User: The target is a TauD/TfdA family dioxygenase from Staphylococcus.

Target sequence: MENSGSDVFFSYHVEDAIHPYKPDYLALYCLKSDHEKVAITETASISEAIKNLNASTLNILRNPMYELHPSASFNSSHLSRKVSVIGGSQKQPKLLIYETLMQGIEDEAEKTLNELKEILSKVSNGVQLNPGELIILDNNKVAHARSAFKTRYDGEDRWLQRMFSINDLKGLENYMKGDENIFIPLVDILKEK

Starting binder: ELEVVVVEIDVYHVSNEEFEDGFDEIEDVVKRVLAEDGVDDFTIYAFETINPDGKRRRRRRRR

Co-folded model of the target and the binder:
């Protein structure tokens, strides 16, 4: 599994970044906190991050000079995508990042990506989710991360519920099997593009 | 404009058995928060539990 184990920092990413139809919103509901109550959900807004980057860097980040890989635990490395990290308008920027699964195609792009990674950590806000708390994120504008915590495997470990939403299904109707399932395997989508 | 929102949902007893019973309540809160921020044309399509002991479970929703 390419996600984070509990014992390491889960670095900044948007949810399901490799998927062309990634969710527009992510919701996480806490059923149980980690035993030591040290796991922090970090959120970093692209709107705040761009205030700390110069125009040259921002221009490069808007070009498709970055390679984004599927999770290493999924045997689909040939499905990597060439992407831009920043999209959207100047007034409504959007973010596509997965720090551990992304790199610049060349040195200049890699430098800009590293600048952005540093800024994301600097503008990040931390939230410790307690039982009964729900966090909702705009998955197009906010990268999230999670600090390390200990897992005891005793039935009382950290327990979250995750929901996705998507604003417009019109582009997905041809990929849905019957009227039951909108989760479409990445392989099928990428082959058709 | 919503980027990050944290909301408290009234306490209910949670267990693996209660997870399925609590889905509609949590979904209603998500819909309300999104609607209050002007996001009202959407589909919630994935609903998963995340813990070290359990497996993910997906639940479909149709609009």
């Amino acid at each position: 599994m390419e996600n984070s184990g509990s014992d390491v920092f889960f670095s900044y990413h948007v949810e399901d970044a490799i998927h062309p139809y990634k969710p527009d919103y992510l919701a996480l509901y806490c059923l149980k906190s980690d035993h030591e109550k040290v796991a922090i959900t970090e959120t970093a807004s692209i709107s705040e991050a761009i205030k700390n980057l110069n125009a040259s860097t921002l221009n490069i980040l808007r070009n498709p000079m970055y390679e984004l890989h599927p999770s290493a635990s999924f045997n689909s490395s040939h499905l990597s995508r060439k992407v831009s990290v920043i999209g959207g308008s100047q007034k409504q920027p959007k973010l596509l990042i997965y720090e551990t699964l992304m790199q610049g195609i060349e040195d200049e792009a890699e430098k800009t990506l590293n600048e952005l990674k540093e800024i994301l950590s600097k503008v990040s806000n931390g939230v410790q989710l307690n039982p009964g708390e729900l966090i909702i994120l705009d998955n197009n504008k906010v990268a999230h991360a999670r600090s390390a915590f200990k897992t005891r495997y005793d039935g009382e470990d950290r327990w979250l519920q995750r929901m996705f939403s998507i604003n417009d299904l019109k582009g997905l109707e041809n990929y849905m099997k019957g009227d039951e399932n909108i989760f479409i395997p990445l392989v099928d989508i990428l082959k058709e593009k | 404009e919503l980027e990050v929102v944290v909301v408290e949902i009234d306490v209910y007893h949670v267990s693996n058995e209660e997870f399925e019973d609590g889905f509609d309540e949590i979904e209603d809160v998500v819909k309300r928060v999104l609607a209050e921020d002007g996001v009202d044309d959407f589909t919630i399509y994935a609903f998963e539990t995340i813990n070290p002991d359990g497996k993910r479970r997906r639940r479909r929703r149709r609009r």

Advisor: Every structure and binding outcome here is a computed prediction, not a measurement.

User: The first trial makes binder replacements E3→M and I26→R. E3 hydrogen-bonds to the target's S45 and D138 and touches K141 and V142, while I26 rests on its Y29 and M163. What happens?

Advisor: Predicted affinity is far lower, and no reliable pose emerges. Arginine probably suits that hydrophobic patch poorly, though losing the glutamate may also matter.

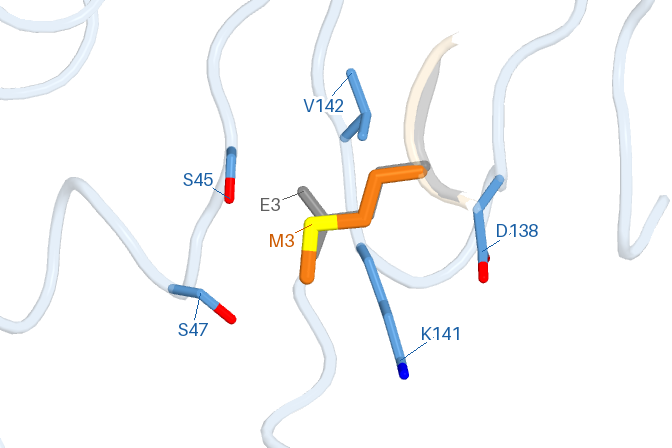
E3→M near the target's S45, D138 and K141, with the old side chain gray, the new one orange and target residues blue. These views use one predicted model apiece and draw its polar contacts as dashes; the text counts only contacts that most of the models share.

User: What about E3→V, V6→E, A46→G and E48→F? V6 touches the target's V127 and I135, A46 pairs backbones with its F164, and E48 forms a salt bridge with its R162.

Advisor: This variant is predicted to bind much worse, with no trustworthy placement. A charge among hydrophobic residues, a flexible glycine in a strand and a lost salt bridge are all plausible causes.

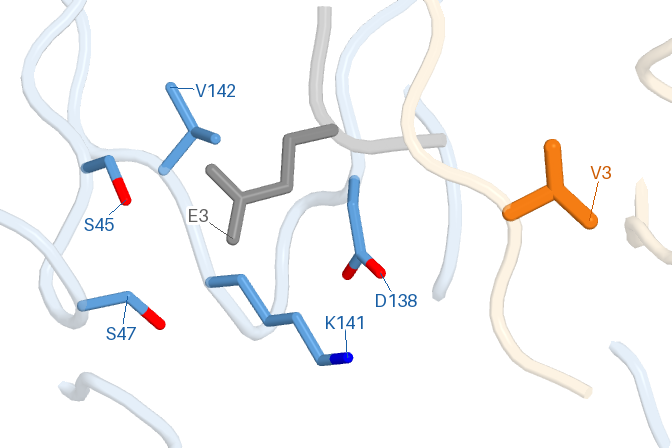
E3→V laid onto the earlier pose, near the target's S45, D138 and K141.

User: Next come E1→L and V4→F. E1 forms a salt bridge with the target's K141, and V4 nestles among its T43, I135, L137 and V142.

Advisor: Predicted binding is reduced, so the starting design remains the incumbent. L1 only grazes the target's Q92 and K141, and F4 keeps just L137. The ring may be too bulky, but the missing salt bridge could contribute.

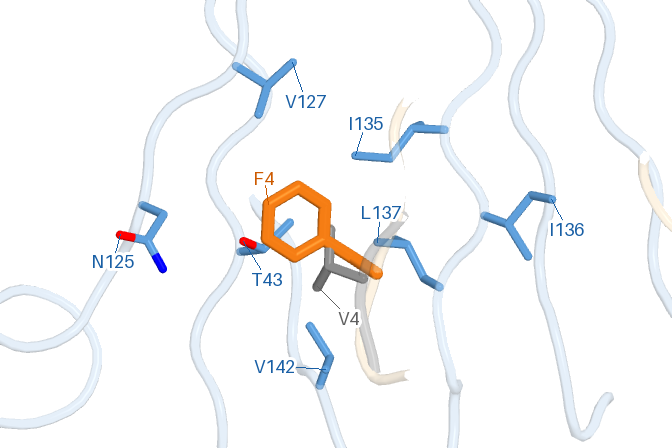
V4→F among the target's T43, I135, L137 and V142.

User: And G54→R with R60→Y? G54 has no lasting contact, while R60 touches the target's N181 and forms a salt bridge with E180.

Advisor: The pair is predicted to improve binding and becomes the incumbent. R54 lies against the target's W159 and Y60 against its F183, while binder R58 gains a salt bridge with target D16. Covering those aromatic side chains may help, though neither replacement is tested alone.

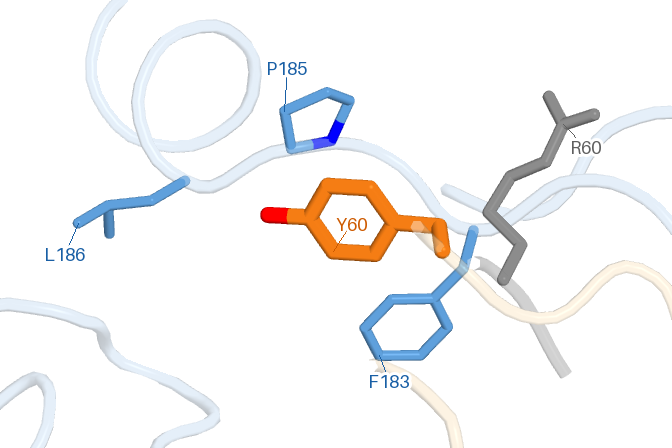
R60→Y near the target's F183, P185 and L186, with the old binder laid onto the new pose.

User: How do D41→K and D53→S fare? D41 skims the target's N167. D53 touches its Y153, hydrogen-bonds to the G155 backbone and sits near the like-charged D157.

Advisor: Predicted binding is essentially unchanged, and the incumbent stays. K41 also skims the target's N167, and S53 only brushes Y153 and D157. Relief from repulsion perhaps offsets the lost hydrogen bond.

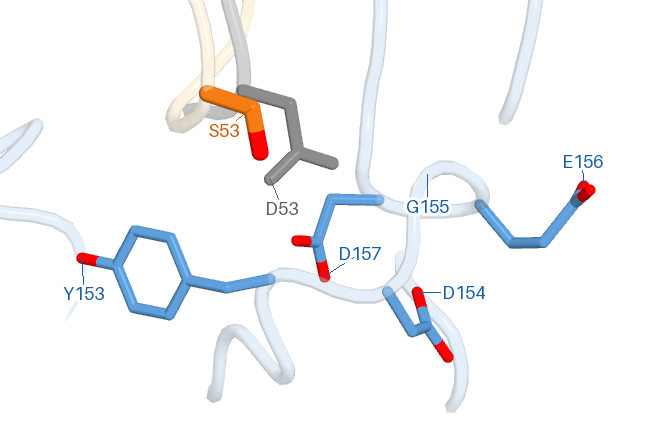
D53→S beside the target's loop from Y153 to D157.

User: Now take V6→L and I26→V. V6 touches the target's V127 and I135, and I26 now meets its Y29, L134 and M163.

Advisor: Predicted affinity is higher, and both are carried forward. L6 keeps the target's I135 and V26 keeps Y29 and M163, while the binder's E27 and V29 gain contact with target M163 and L134, respectively. Both positions stay hydrophobic, and the smaller valine may let the helix settle more snugly.

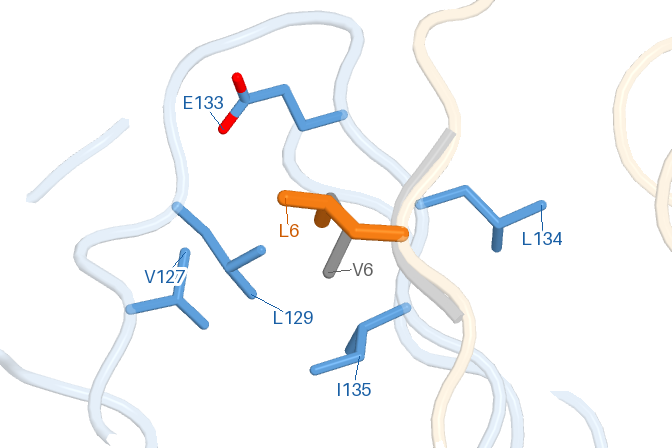
V6→L beside the target's V127, L129 and I135.

User: What about D53→S with R58→I? D53 still bonds to the target's G155 backbone. R58 forms salt bridges with its E15 and D16 and lies on F164, near R162.

Advisor: The variant is predicted to bind worse. S53 makes only glancing contact, and I58 hardly reaches the target's F164. Since D53→S was tolerated in an earlier pair, the lost salt bridges are the likelier cause.

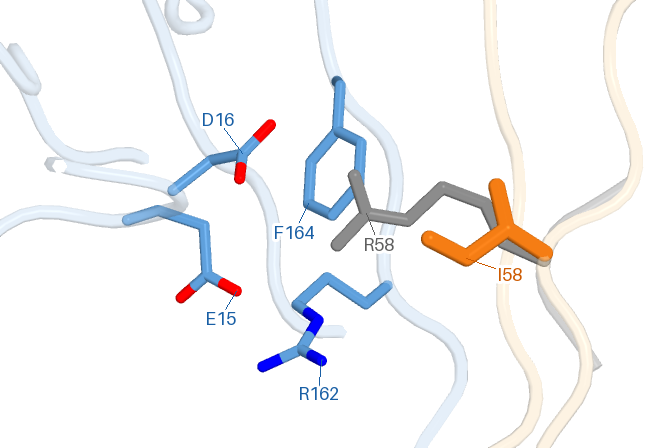
R58→I near the target's E15, D16, R162 and F164.

User: And V39→I with A46→S? V39 rests on the target's Y25, and A46 both pairs with and leans on its F164.

Advisor: These are predicted to impair binding. Both new residues keep the old contacts, which therefore explain little. Elsewhere, binder Y45 loses target I182 and binder F19 loses target Y29.

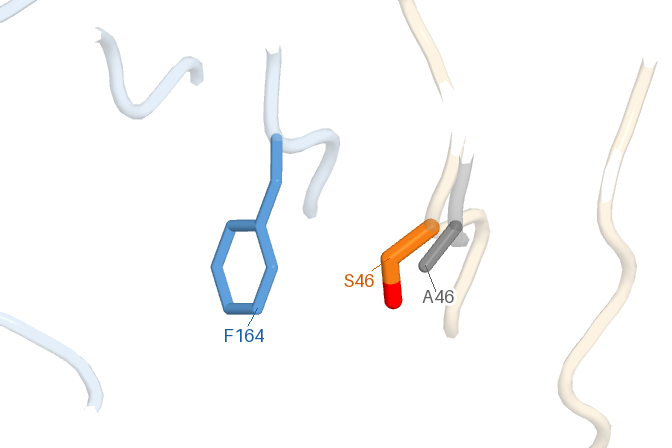
A46→S beside the target's F164.

User: The next trial combines V7→I, I9→V, T49→S and N51→S. V7 pairs with the target's L134 backbone, and I9 with its G132 while touching Y29 and L134. T49 hydrogen-bonds to its Q161, and N51 lies on W159.

Advisor: Predicted binding is improved, making this the incumbent. I7 and V9 preserve the pairing, and V9 adds a backbone hydrogen bond to the target's Y29. S49 bonds to its W159, and S51 to the R158 backbone. Smaller side chains may allow a closer approach, but the credit cannot be divided.

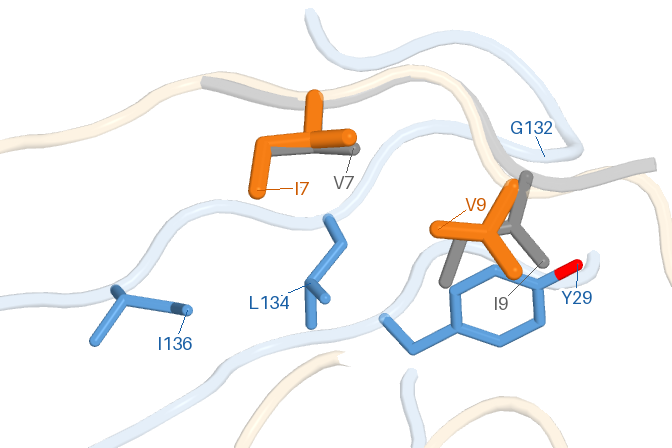
I9→V and V7→I alongside the target's Y29, G132, L134 and I136.

User: What of F19→L, F47→V, R58→I and R62→Y? F19 touches the target's Q161 and F47 its M163. R58 forms salt bridges with its E15 and D16, and R62 with E180.

Advisor: Predicted affinity is lower. L19 shifts to the target's W159, V47 touches Q161 and M163, Y62 meets I182, and I58 finds no stable partner. The new packing apparently fails to repay the lost charge pairs.

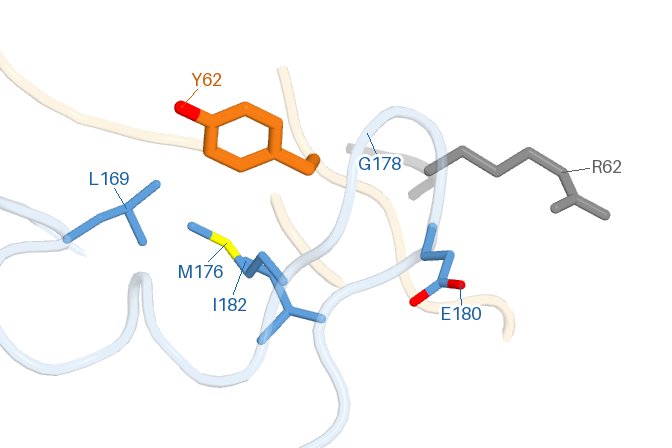
R62→Y near the target's M176, E180 and I182, with the old binder laid onto the new pose.

User: Suppose D41→K accompanies R58→I. D41 now makes a backbone hydrogen bond with the target's like-charged D168, and R58 has its E15 and D16 salt bridges.

Advisor: That design is predicted to bind worse. K41 merely brushes the target's N167, and I58 has no settled contact. Both partners of R58→I in the two-replacement trials were tolerated together earlier, which points to the arginine's loss, although that incumbent was different.

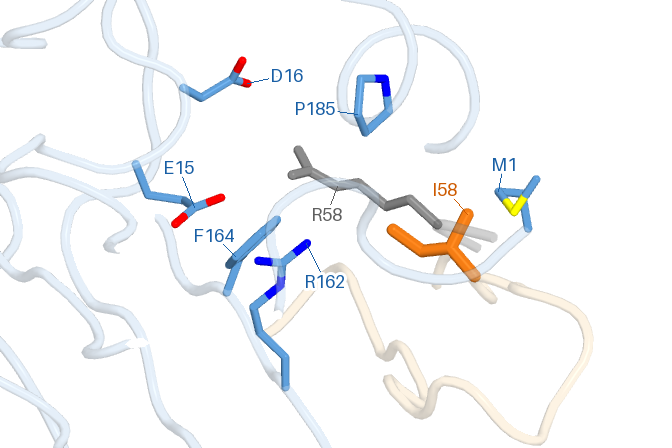
R58→I near the target's E15, D16, R162 and F164.

User: How about E3→Y and I50→V? E3 contacts the target's S45, D138, K141 and V142, while I50 pairs with its L160 backbone and touches R162.

Advisor: Predicted binding is reduced. Y3 keeps the same neighbors, with its side-chain hydrogen bond now going to the target's S47, and V50 keeps the old contacts. The cause is unclear, though glutamate may better complement the target's positive K141.

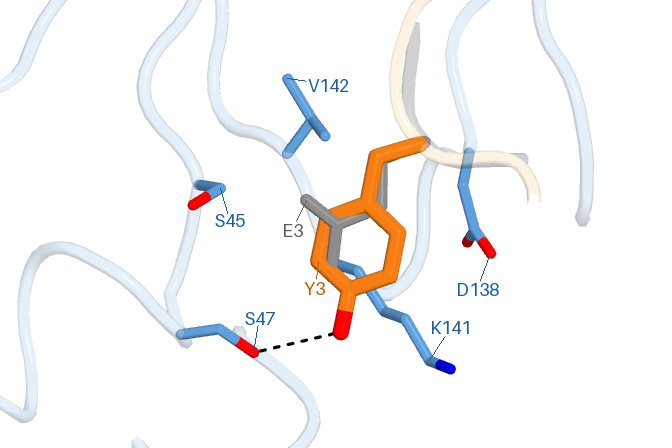
E3→Y among the target's S45, S47, D138, K141 and V142.

User: Consider S15→L, V39→F, S51→Y and R58→Y. S15 grazes the target's W159, V39 touches its Y25, S51 bonds to its R158 backbone, and R58 pairs with E15 and D16.

Advisor: The set is predicted to impair binding severely. L15 reaches the target's L31 and F39 adds N167, but Y51 loses the hydrogen bond and Y58 has no consistent contact. Binder A46 also loses its pairing with target F164, suggesting that the added bulk disturbs the strand.

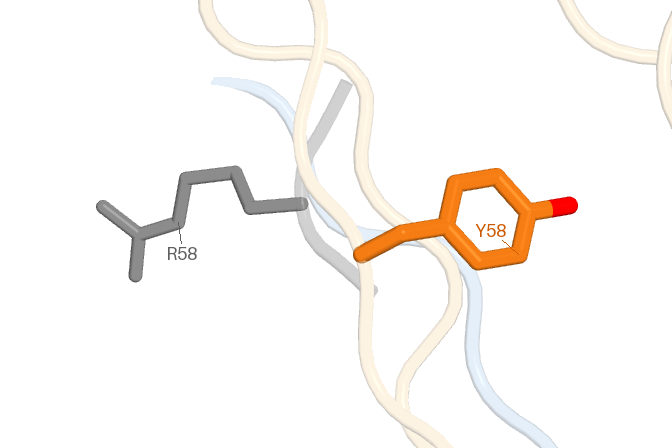
R58→Y, with the old binder laid onto the new pose and no target residue near enough to draw.

User: And A46→Y with R61→Y? A46 pairs backbones with the target's F164 and R61 with its I182, each also resting against that partner.

Advisor: Predicted affinity is lower. Y46 retains the target's F164, but Y61 loses I182 and only skims N181. Binder R58 also loses its salt bridge with target E15, so the tail may be displaced.

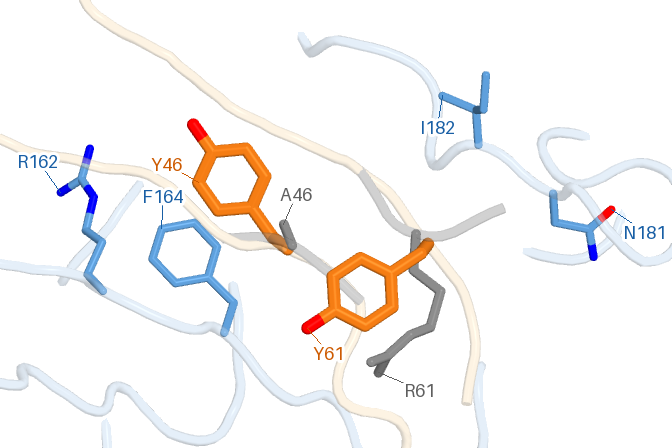
A46→Y and R61→Y near the target's R162, F164, N181 and I182.

User: What about F47→W and R61→P? F47 lies on the target's M163, and R61 has its backbone bond to the target's I182.

Advisor: The pair is predicted to bind worse. W47 still touches the target's M163, while P61 only grazes E180, N181 and I182. Proline has no backbone NH to donate, but tyrosine also lost this bond, so the arginine side chain may help position the tail.

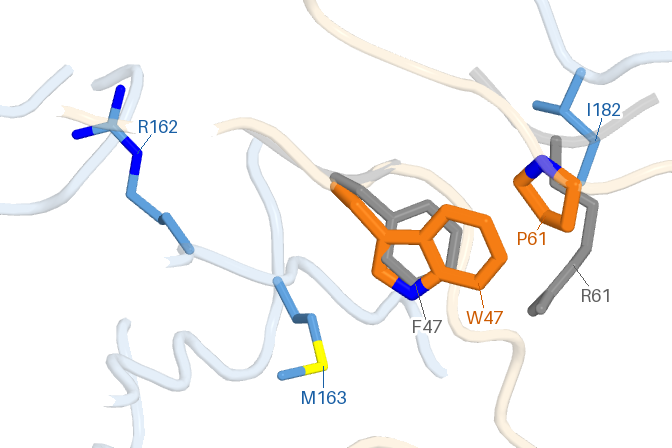
F47→W and R61→P near the target's R162, M163 and I182.

User: Which design is best overall, and what does this target want?

Advisor: The incumbent carrying V6→L, V7→I, I9→V, I26→V, T49→S, N51→S, G54→R and R60→Y is predicted to bind far better than the start, with a confidently modelled interface.

Final binder: ELEVVLIEVDVYHVSNEEFEDGFDEVEDVVKRVLAEDGVDDFTIYAFESISPDRKRRRRYRRR

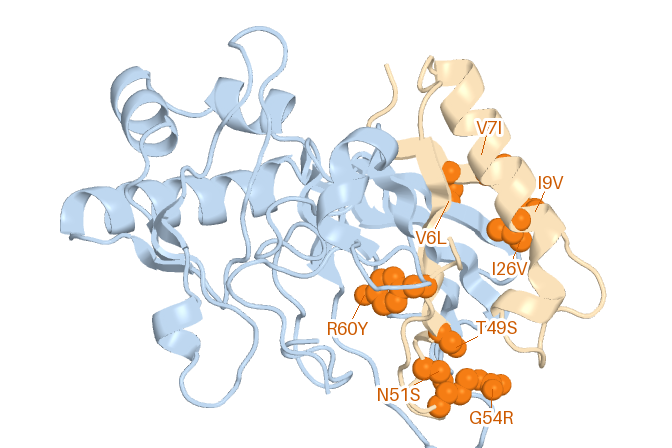
The whole final complex, with the target pale blue, the binder pale orange and side chains that differ from the start as orange spheres.

The predictions favor backbone pairing along two target strands: binder positions 3 to 9 against target G132 to D138, and 43 to 50 against L160 to I166. Aliphatic side chains suit binder 4, 6, 7 and 9, as does valine at 26, facing the target's Y29 and M163. Alanine at 46 and serines at 49 and 51 keep the second strand and its loop compact, while binder Y45 covers a patch including target P23, F164 and I182.

They also favor retaining binder E3 near target K141, E48 against R162 and, most consistently, R58 against E15 and D16. Binder R54 on target W159, Y60 on F183 and R61 on I182 extend the interface.

Because replacements came in groups, the cautions are inferences. The predictions disfavor charges at binder 6 or 26, bulky rings at 4, 46 or 51, and giving up the arginines at 58 and 61.